# Tuning a helical minibinder against an AhpD family protein

The starting design is a 91-residue minibinder that uses three helices to hold its target, an alkylhydroperoxidase AhpD family core domain protein.

Target sequence: MEIKNPMEVFQNEAPEVAAAFNNLIGALSSTGGLDARTQQLIYIGMKASQGDAGAVIAHTPMAKQAGATREELKDTILLTLTVSGIKGVVTCLQGALSAYDNC

Starting design: SSEEAEAREVVEEIMGNFAELYYSAKLELGTDGLDGELFDEAHREVEAAVREVMSDPDMTAEEKRRVLREKLLKILYRYAARLAEEIARRR

The predicted pose of the binder on its target:
């Protein structure tokens, strides 16, 4: 089974769109309205509401490096209860707290 | 086969997590901030894990899917931790 690099696929199949997306990233990085801690917690909340445990686990070290506390991480995931029901908590909370504790 | 299709689904999900993390780190570090070597190493680890799990004759298809997800999530986490360290160094 071949394991493709999805970023290379994007670049090769749609180079002009990929270039525009990288420019969008550059523009977002300079808006300045949110600090890195807040950006990572918002991202984690959005992904937790989708039940995306991999994204939550992967962004937990980023949030901690940016100064997020364990309590803030926990509360971010708990907030998804009012958005998507229990899914975010049962799929993401244990893994996120474990990821926080081990980095 | 159905076994391969299920494994591909797990791999594609986790590779999507890698891509999203790459763009998140790029957002934080700027255009010249990412070490392509870190991703290449992680990609090789994913390939090795897939070979190991898919070649095991003693696992059921369900066990392969579960074990593969666990292994790939660990690779993703190590990569994320290394990216966090890189961001800290560049601040």
């Amino acid at each position: 089974m071949e394991i493709k690099n999805p970023m290379e696929v994007f670049q090769n199949e749609a180079p002009e769109v990929a270039a525009a997306f990288n420019n969008l990233i550059g523009a977002l990085s300079s808006t300045g309205g949110l600090d890195a801690r807040t950006q990572q917690l918002i991202y984690i909340g959005m992904k937790a509401s989708q039940g995306d445990a991999g994204a939550v686990i992967a962004h937990t070290p980023m949030a901690k490096q940016a100064g997020a506390t364990r309590e803030e991480l926990k509360d971010t995931i708990l907030l998804t209860l009012t958005v998507s029901g229990i899914k975010g908590v049962v799929t993401c909370l244990q893994g996120a707290l474990s990821a926080y504790d081990n980095c | 086969s159905s076994e391969e299709a299920e494994a591909r689904e797990v791999v594609e999900e986790i590779m999507g997590n890698f891509a999203e993390l790459y763009y998140s780190a790029k957002l934080e570090l700027g255009t010249d901030g990412l070490d392509g070597e870190l991703f290449d190493e992680a990609h090789r680890e994913v390939e090795a894990a897939v070979r190991e799990v898919m070649s095991d004759p003693d696992m059921t298809a369900e066990e392969k899917r579960r074990v593969l997800r666990e292994k790939l999530l660990k690779i993703l986490y190590r990569y994320a931790a290394r990216l966090a360290e890189e961001i800290a160094r560049r601040r």

The binder's first helix runs along much of the interface, with Leu21 resting against the target's Ala58, His59 and Met62. Its second helix meets the target's N-terminal tail, while its third lies along the target helix bearing Gly54, Ala58 and Pro61.

All structures and effects on binding here are computed, not measured. Each variant is built on, and compared with, the best design so far, called the reference.

## Glu4Ile and Leu21Asp

With isoleucine in place of Glu4 and aspartate in place of Leu21, predicted affinity is far lower. The complex cannot be modelled reliably. Glu4 only grazes the target's Met1, so the likelier culprit is the charge introduced where Leu21 covers the target's Ala58, His59 and Met62.

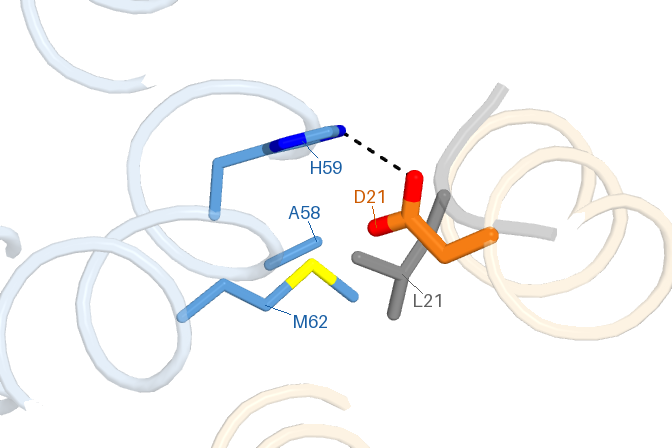
Aspartate (orange) in place of Leu21 (gray), with the target's Ala58, His59 and Met62 (blue). These views use one predicted model apiece and draw its polar contacts as dashes; the text follows the consensus of the predictions, so the two can differ.

## Glu13Lys and Glu47Gln

Lysine in place of Glu13, with glutamine in place of Glu47, comes out ahead in the prediction. Glu13 sits near the target's Asp52, another negative charge, and lysine turns that pairing into a salt bridge. Gln47 trades side-on contact with the target's Ile3 for a hydrogen bond to its backbone. Either could contribute, and both enter the new reference.

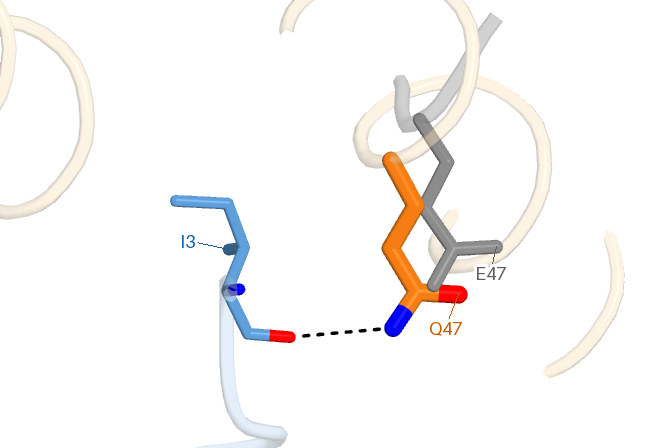
Glutamine in place of Glu47, beside the target's Ile3.

## Lys13Ala, Met15Lys, Glu20Phe and Gly30Tyr

Alanine in place of Lys13, lysine in place of Met15, phenylalanine in place of Glu20 and tyrosine in place of loop residue Gly30 are predicted to impair binding severely. No dependable complex emerges. The variant removes the side chains that form salt bridges with the target's Asp52 and Lys47, and puts a charge where Met15 meets its nonpolar Ile3 and Pro6. Any of these could be costly.

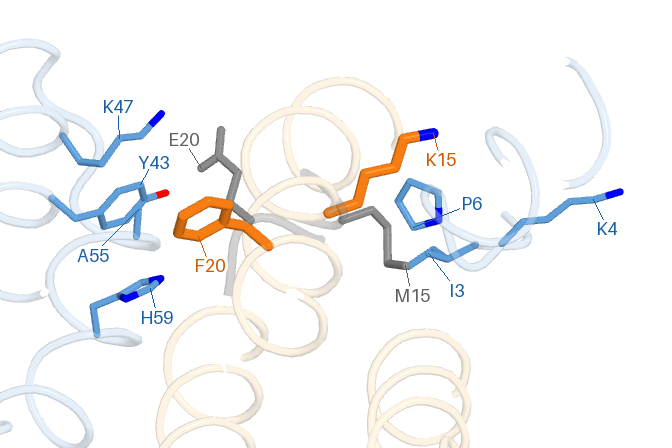
Phenylalanine in place of Glu20 and lysine in place of Met15, with target residues including Ile3, Pro6, Tyr43 and Lys47.

## Glu4Tyr, Glu28Lys, Phe39Leu and Ala81Leu

Predicted affinity decreases with tyrosine in place of Glu4, lysine in place of Glu28, leucine in place of Phe39 and leucine in place of Ala81. On the target, Tyr4 reaches Met1, Lys28 hydrogen-bonds to Gln39, and Leu81 meets Pro61 and Cys103. However, the smaller Leu39 lets go of the target's Asn5, and the binder's Glu20 loses its hydrogen bond to the target's Tyr43. These losses may outweigh the gains.

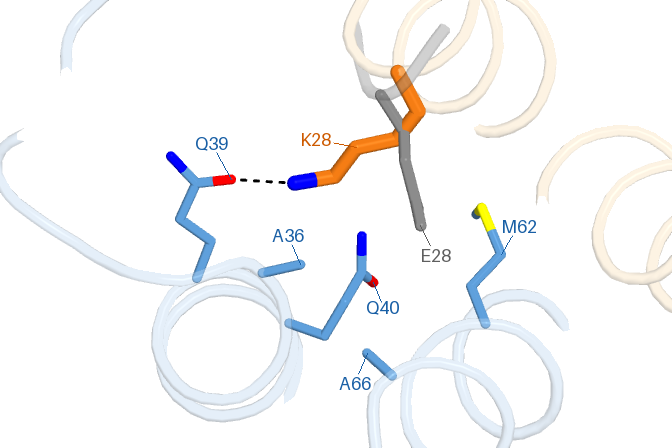
Lysine in place of Glu28, with target residues including Ala36, Gln39 and Gln40.

## Tyr23Leu and Val50Met

Leucine in place of Tyr23 and methionine in place of Val50 are expected to hurt. Leu23 still touches the target's Met7 and Phe21, but the binder's Tyr22 and Phe39 both lose Met7. Met50 keeps the target's Met1 and drops Ile3. A looser fit around the target's N-terminal region is a plausible explanation.

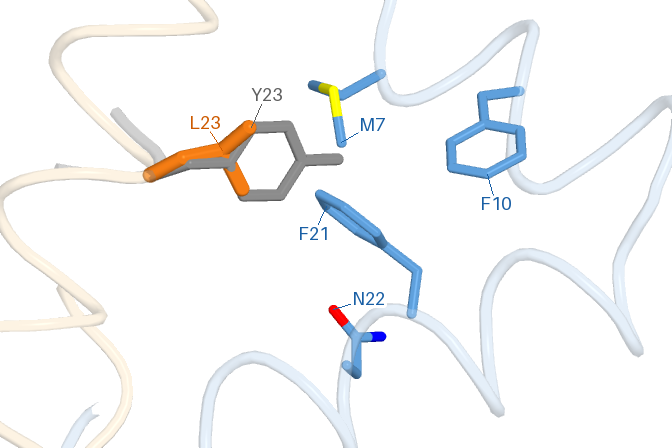
Leucine in place of Tyr23, near the target's Met7, Phe10, Phe21 and Asn22.

## Leu21Met and Ala84Asp

The variant with methionine in place of Leu21 and aspartate in place of Ala84 comes out far behind in the prediction. Met21 keeps leucine's partners, whereas Asp84 loses the target's Pro61 and holds a charge against its Met62. Hydrogen bonds to the target's Tyr43 and Gln40 also disappear. The aspartate looks ill-suited to this nonpolar spot, though methionine may share the blame.

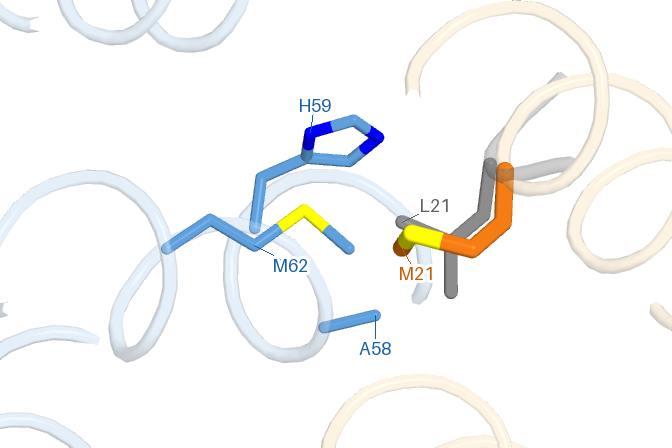
Methionine in place of Leu21, against the target's Ala58, His59 and Met62.

## Glu20Arg, Leu21Glu, His43Phe and Ala80Phe

Predicted affinity is much lower with arginine in place of Glu20, glutamate in place of Leu21, phenylalanine in place of His43 and phenylalanine in place of Ala80. The binder's placement becomes uncertain, so only the old contacts offer clues. Arg20 would face the target's positive Lys47, and Glu21 would put charge on a largely nonpolar patch. Phe43 cannot make histidine's hydrogen bond to the target's Ile3 backbone, and Phe80 may crowd the target's Ala58.

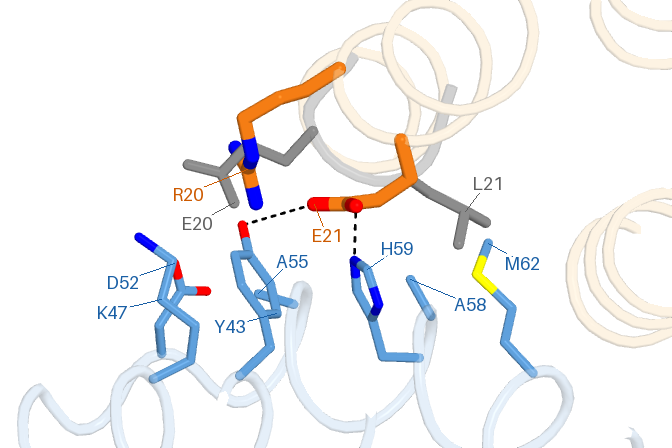
Arginine in place of Glu20 and glutamate in place of Leu21, with target residues including Lys47, Ala58, His59 and Met62.

## Glu28Leu and Ala88Leu

Leucine in place of both Glu28 and Ala88 leaves predicted affinity about the same. Leu28 extends its contact from the target's Ala36 to Gln40 and Met62, while Leu88 stays against its Gln65. The binder's Ser24 switches its hydrogen bond from the target's Gln40 to His59, and Glu20 loses the target's Tyr43. Gains and losses may cancel, and the reference stands.

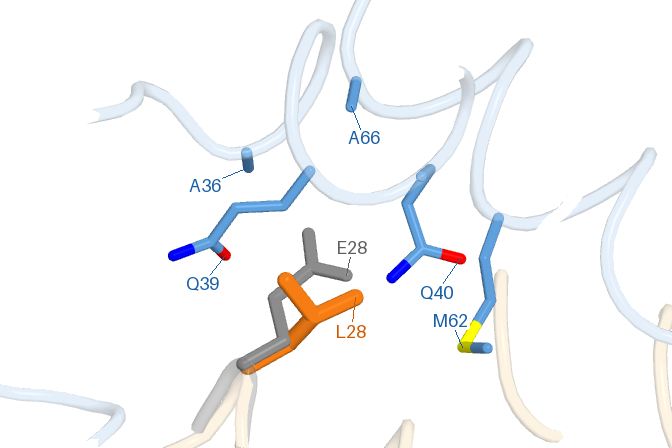
Leucine in place of Glu28, with target residues including Ala36, Gln40 and Met62.

## Met15Phe and Asn17Glu

Phenylalanine in place of Met15 and glutamate in place of Asn17 are expected to hurt considerably. Phe15 retains the target's Ile3 and Pro6. Position 17, though, exchanges a hydrogen bond to the target's Asp52 for a negative charge beside it. Repulsion is the more obvious explanation, although the bulkier ring may matter too.

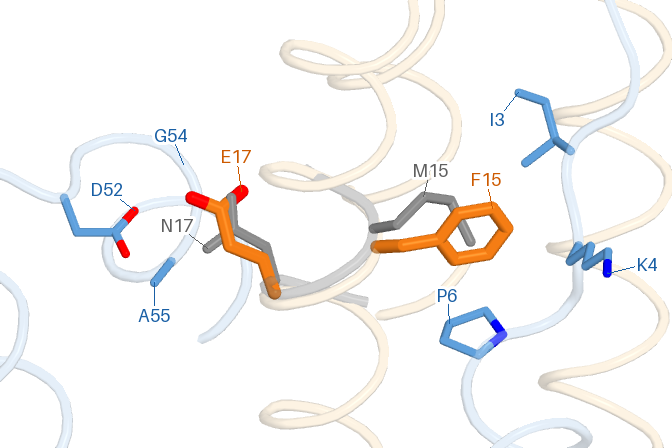
Glutamate in place of Asn17 and phenylalanine in place of Met15, with target residues including Ile3, Pro6, Asp52 and Gly54.

## Leu76Val and Ala80Thr

With valine in place of Leu76 and threonine in place of Ala80, predicted affinity decreases sharply. The shorter Val76 no longer reaches the target's Gly54 and Ala58, and Thr80 moves from Ala58 to Pro61. On the binder's first helix, Met15 loses its contacts and Asn17 its hydrogen bond to the target's Asp52. This suggests that the fit over the target's small residues helps seat the whole binder.

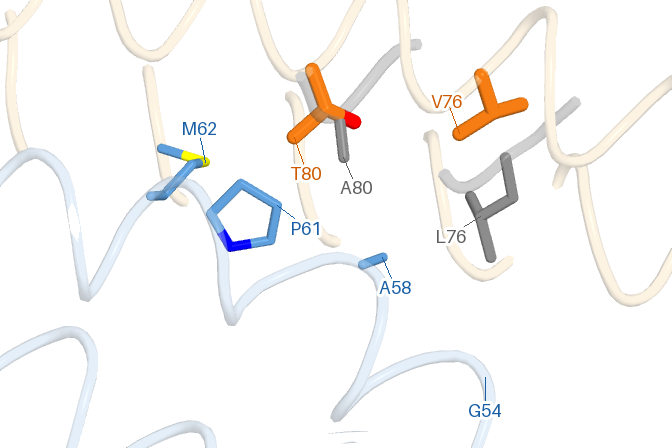
Threonine in place of Ala80 and valine in place of Leu76, facing the target's Gly54, Ala58, Pro61 and Met62.

## Ser24Leu and Lys26Ser

Leucine in place of Ser24, with serine in place of Lys26, is predicted to impair binding. Position 26 makes only slight contact either way. Leu24 gives up the hydrogen bond to the target's Gln40 and leans on its Tyr43 and His59. The added bulk may displace the binder's Leu21, which loses the target's Ala58 and Met62.

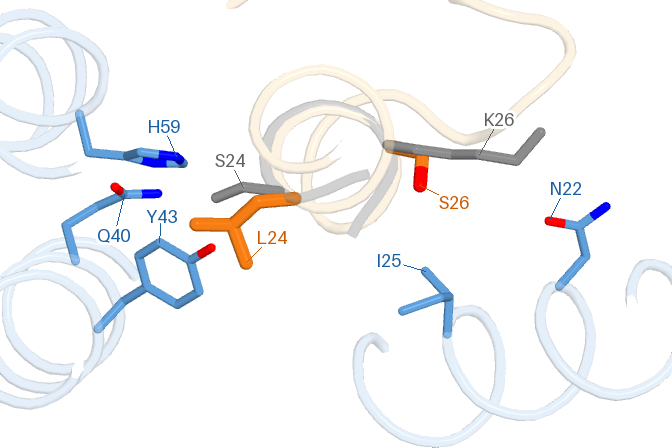
Leucine in place of Ser24 and serine in place of Lys26, with the target's Asn22, Ile25, Gln40, Tyr43 and His59.

## Tyr77Phe and Ala88Gly

Predicted affinity increases with phenylalanine in place of Tyr77 and glycine in place of Ala88. Without the hydroxyl, position 77 loses its hydrogen bonds to the target's backbone, but the ring keeps the target's Ile57, Pro61 and Ala99 and settles against Asn102 and Cys103. Gly88 almost withdraws from the target's Gln65. A snugger ring could explain the gain, though neither replacement is tested alone. Both are carried forward.

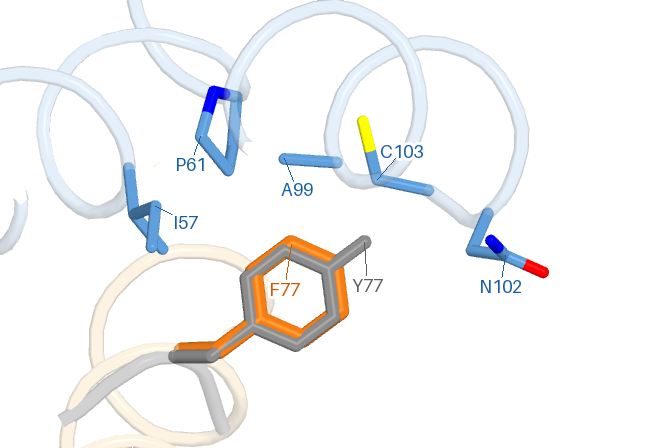
Phenylalanine in place of Tyr77, among the target's Ile57, Pro61, Ala99, Asn102 and Cys103.

## Glu4Trp and Gly88Leu

Tryptophan in place of Glu4 and leucine in place of Gly88 come out behind in the prediction. Trp4 touches the target's Met1, as glutamate does in this reference, and Leu88 restores contact with the target's Gln65. The contacts do not explain the decline.

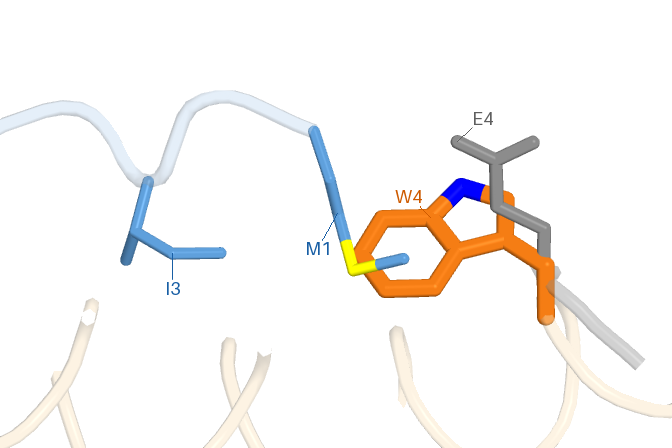
Tryptophan in place of Glu4, near the target's Met1 and Ile3.

## Arg8Tyr, Tyr23Met, Gln47Trp and Ala84Ile

Predicted affinity is far lower with tyrosine in place of Arg8, methionine in place of Tyr23, tryptophan in place of Gln47 and isoleucine in place of Ala84. No trustworthy arrangement is found. The variant removes a ring from the target's Met7, Phe21 and Ile25, replaces the glutamine that bonds to its Ile3 backbone, and adds bulk by its Pro61 and Met62. Their effects cannot be separated.

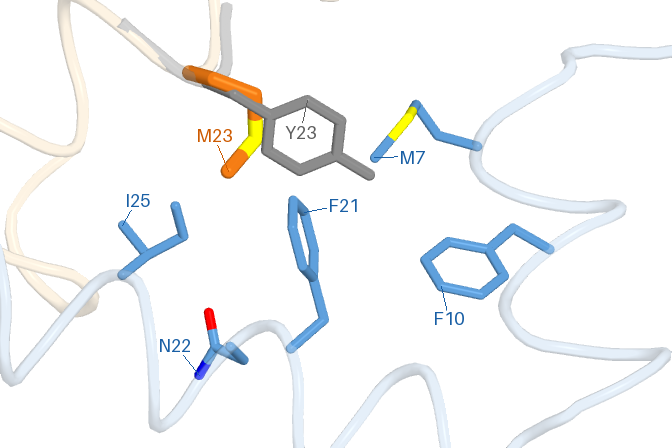
Methionine in place of Tyr23, with target residues including Met7, Phe21 and Ile25.

## Ala19Phe, Thr31Pro, Gly36Asn and Ala81Lys

Phenylalanine in place of Ala19, proline in place of Thr31, asparagine in place of Gly36 and lysine in place of Ala81 are predicted to improve binding. Phe19 keeps the target's Met7 and reaches its Phe10, apparently filling unused nonpolar space. In the binder's loop, Pro31 closes on the target's Asn22 and Gly26, with a backbone hydrogen bond to Asn22. Asn36, where glycine had no lasting contact, hydrogen-bonds to the target's Gln11, and Lys81 lies along its Pro61 and Cys103. Credit belongs to the set, and all four join the reference.

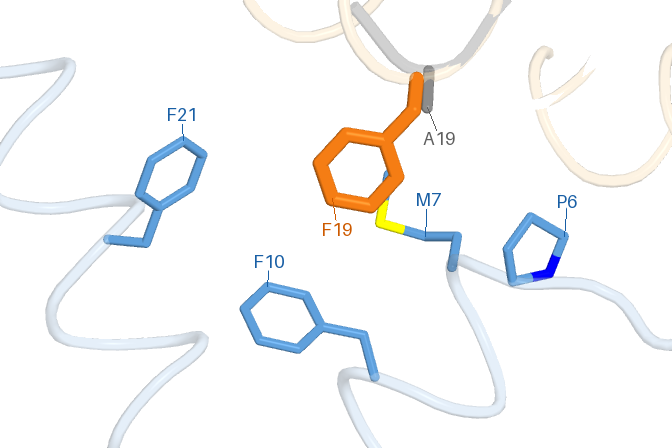
Phenylalanine in place of Ala19, beside the target's Pro6, Met7, Phe10 and Phe21.

## Asn17Glu and Met54Leu

Glutamate in place of Asn17, paired with leucine in place of Met54, is expected to hurt. Leu54 picks up the target's Met1, but Glu17 again replaces the hydrogen bond to the target's Asp52 with a like charge, a probable penalty. The binder's Phe77 also slips off the target's Asn102 and Cys103.

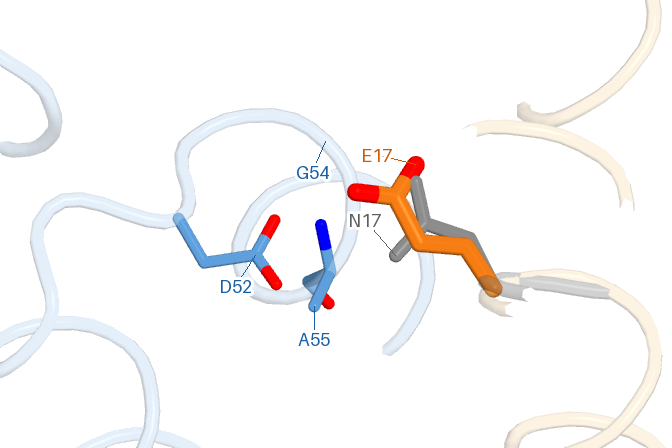
Glutamate in place of Asn17, near the target's Asp52, Gly54 and Ala55.

## Asn17Glu and Leu21Val

With glutamate in place of Asn17 and valine in place of Leu21, predicted affinity is lower. Glu17 presses against the target's Asp52, and the shorter Val21 falls short of its Met62. Glu17 has now accompanied a predicted decline with three different partners, which points toward charge repulsion without isolating it.

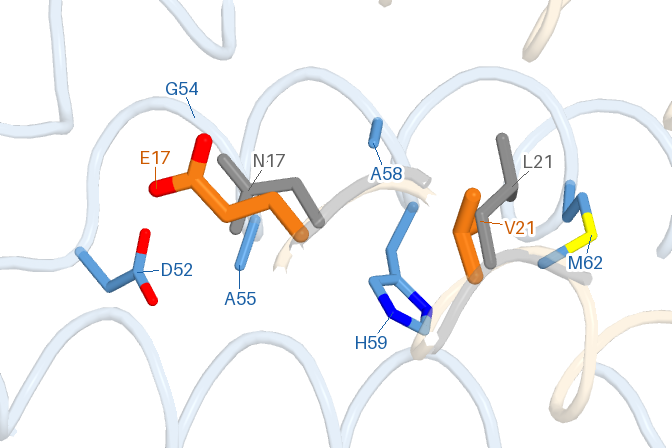
Glutamate in place of Asn17 and valine in place of Leu21, with target residues including Asp52, Ala58, His59 and Met62.

## What this target wants

The best design carries Lys13, Phe19, Pro31, Asn36, Gln47, Phe77, Lys81 and Gly88. It comes out far ahead of the start in the prediction, with a confidently modelled interface.

Final design: SSEEAEAREVVEKIMGNFFELYYSAKLELGPDGLDNELFDEAHREVQAAVREVMSDPDMTAEEKRRVLREKLLKILFRYAKRLAEEIGRRR

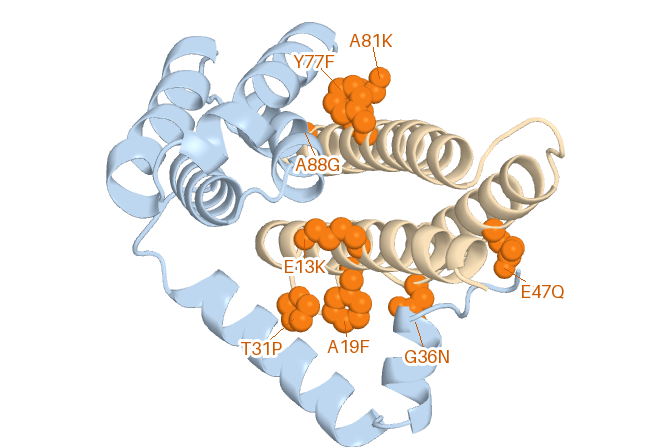
The final complex, with the target in pale blue, the binder in pale orange and side chains that differ from the start as orange spheres.

Because replacements come in groups, the lessons for single positions are inferences. The predictions favor a close nonpolar fit along the target's Gly54 to Met62 stretch: leucine at binder positions 21 and 76, alanine at 80 and 84, and phenylalanine at 77. They also favor rings at binder positions 19, 23 and 39 around the target's Met7.

Polar contacts need matched partners. The preferred binder offers Lys13 and neutral Asn17 to the target's Asp52, Glu20 to its Lys47 and Tyr43, and a small Ser24 to its Gln40. The binder's His43 and Gln47 hydrogen-bond to the backbone of the target's tail, while Pro31 and Asn36 add links to the target's Asn22 and Gln11.

The predictions argue against extra negative charge near the target's Asp52, charged side chains at binder positions 21 and 84, and shorter ones at 21 and 76. Large hydrophobic residues at binder positions 4 and 88 bring no evident benefit, so added contact counts for little unless the central fit and polar pairings are preserved.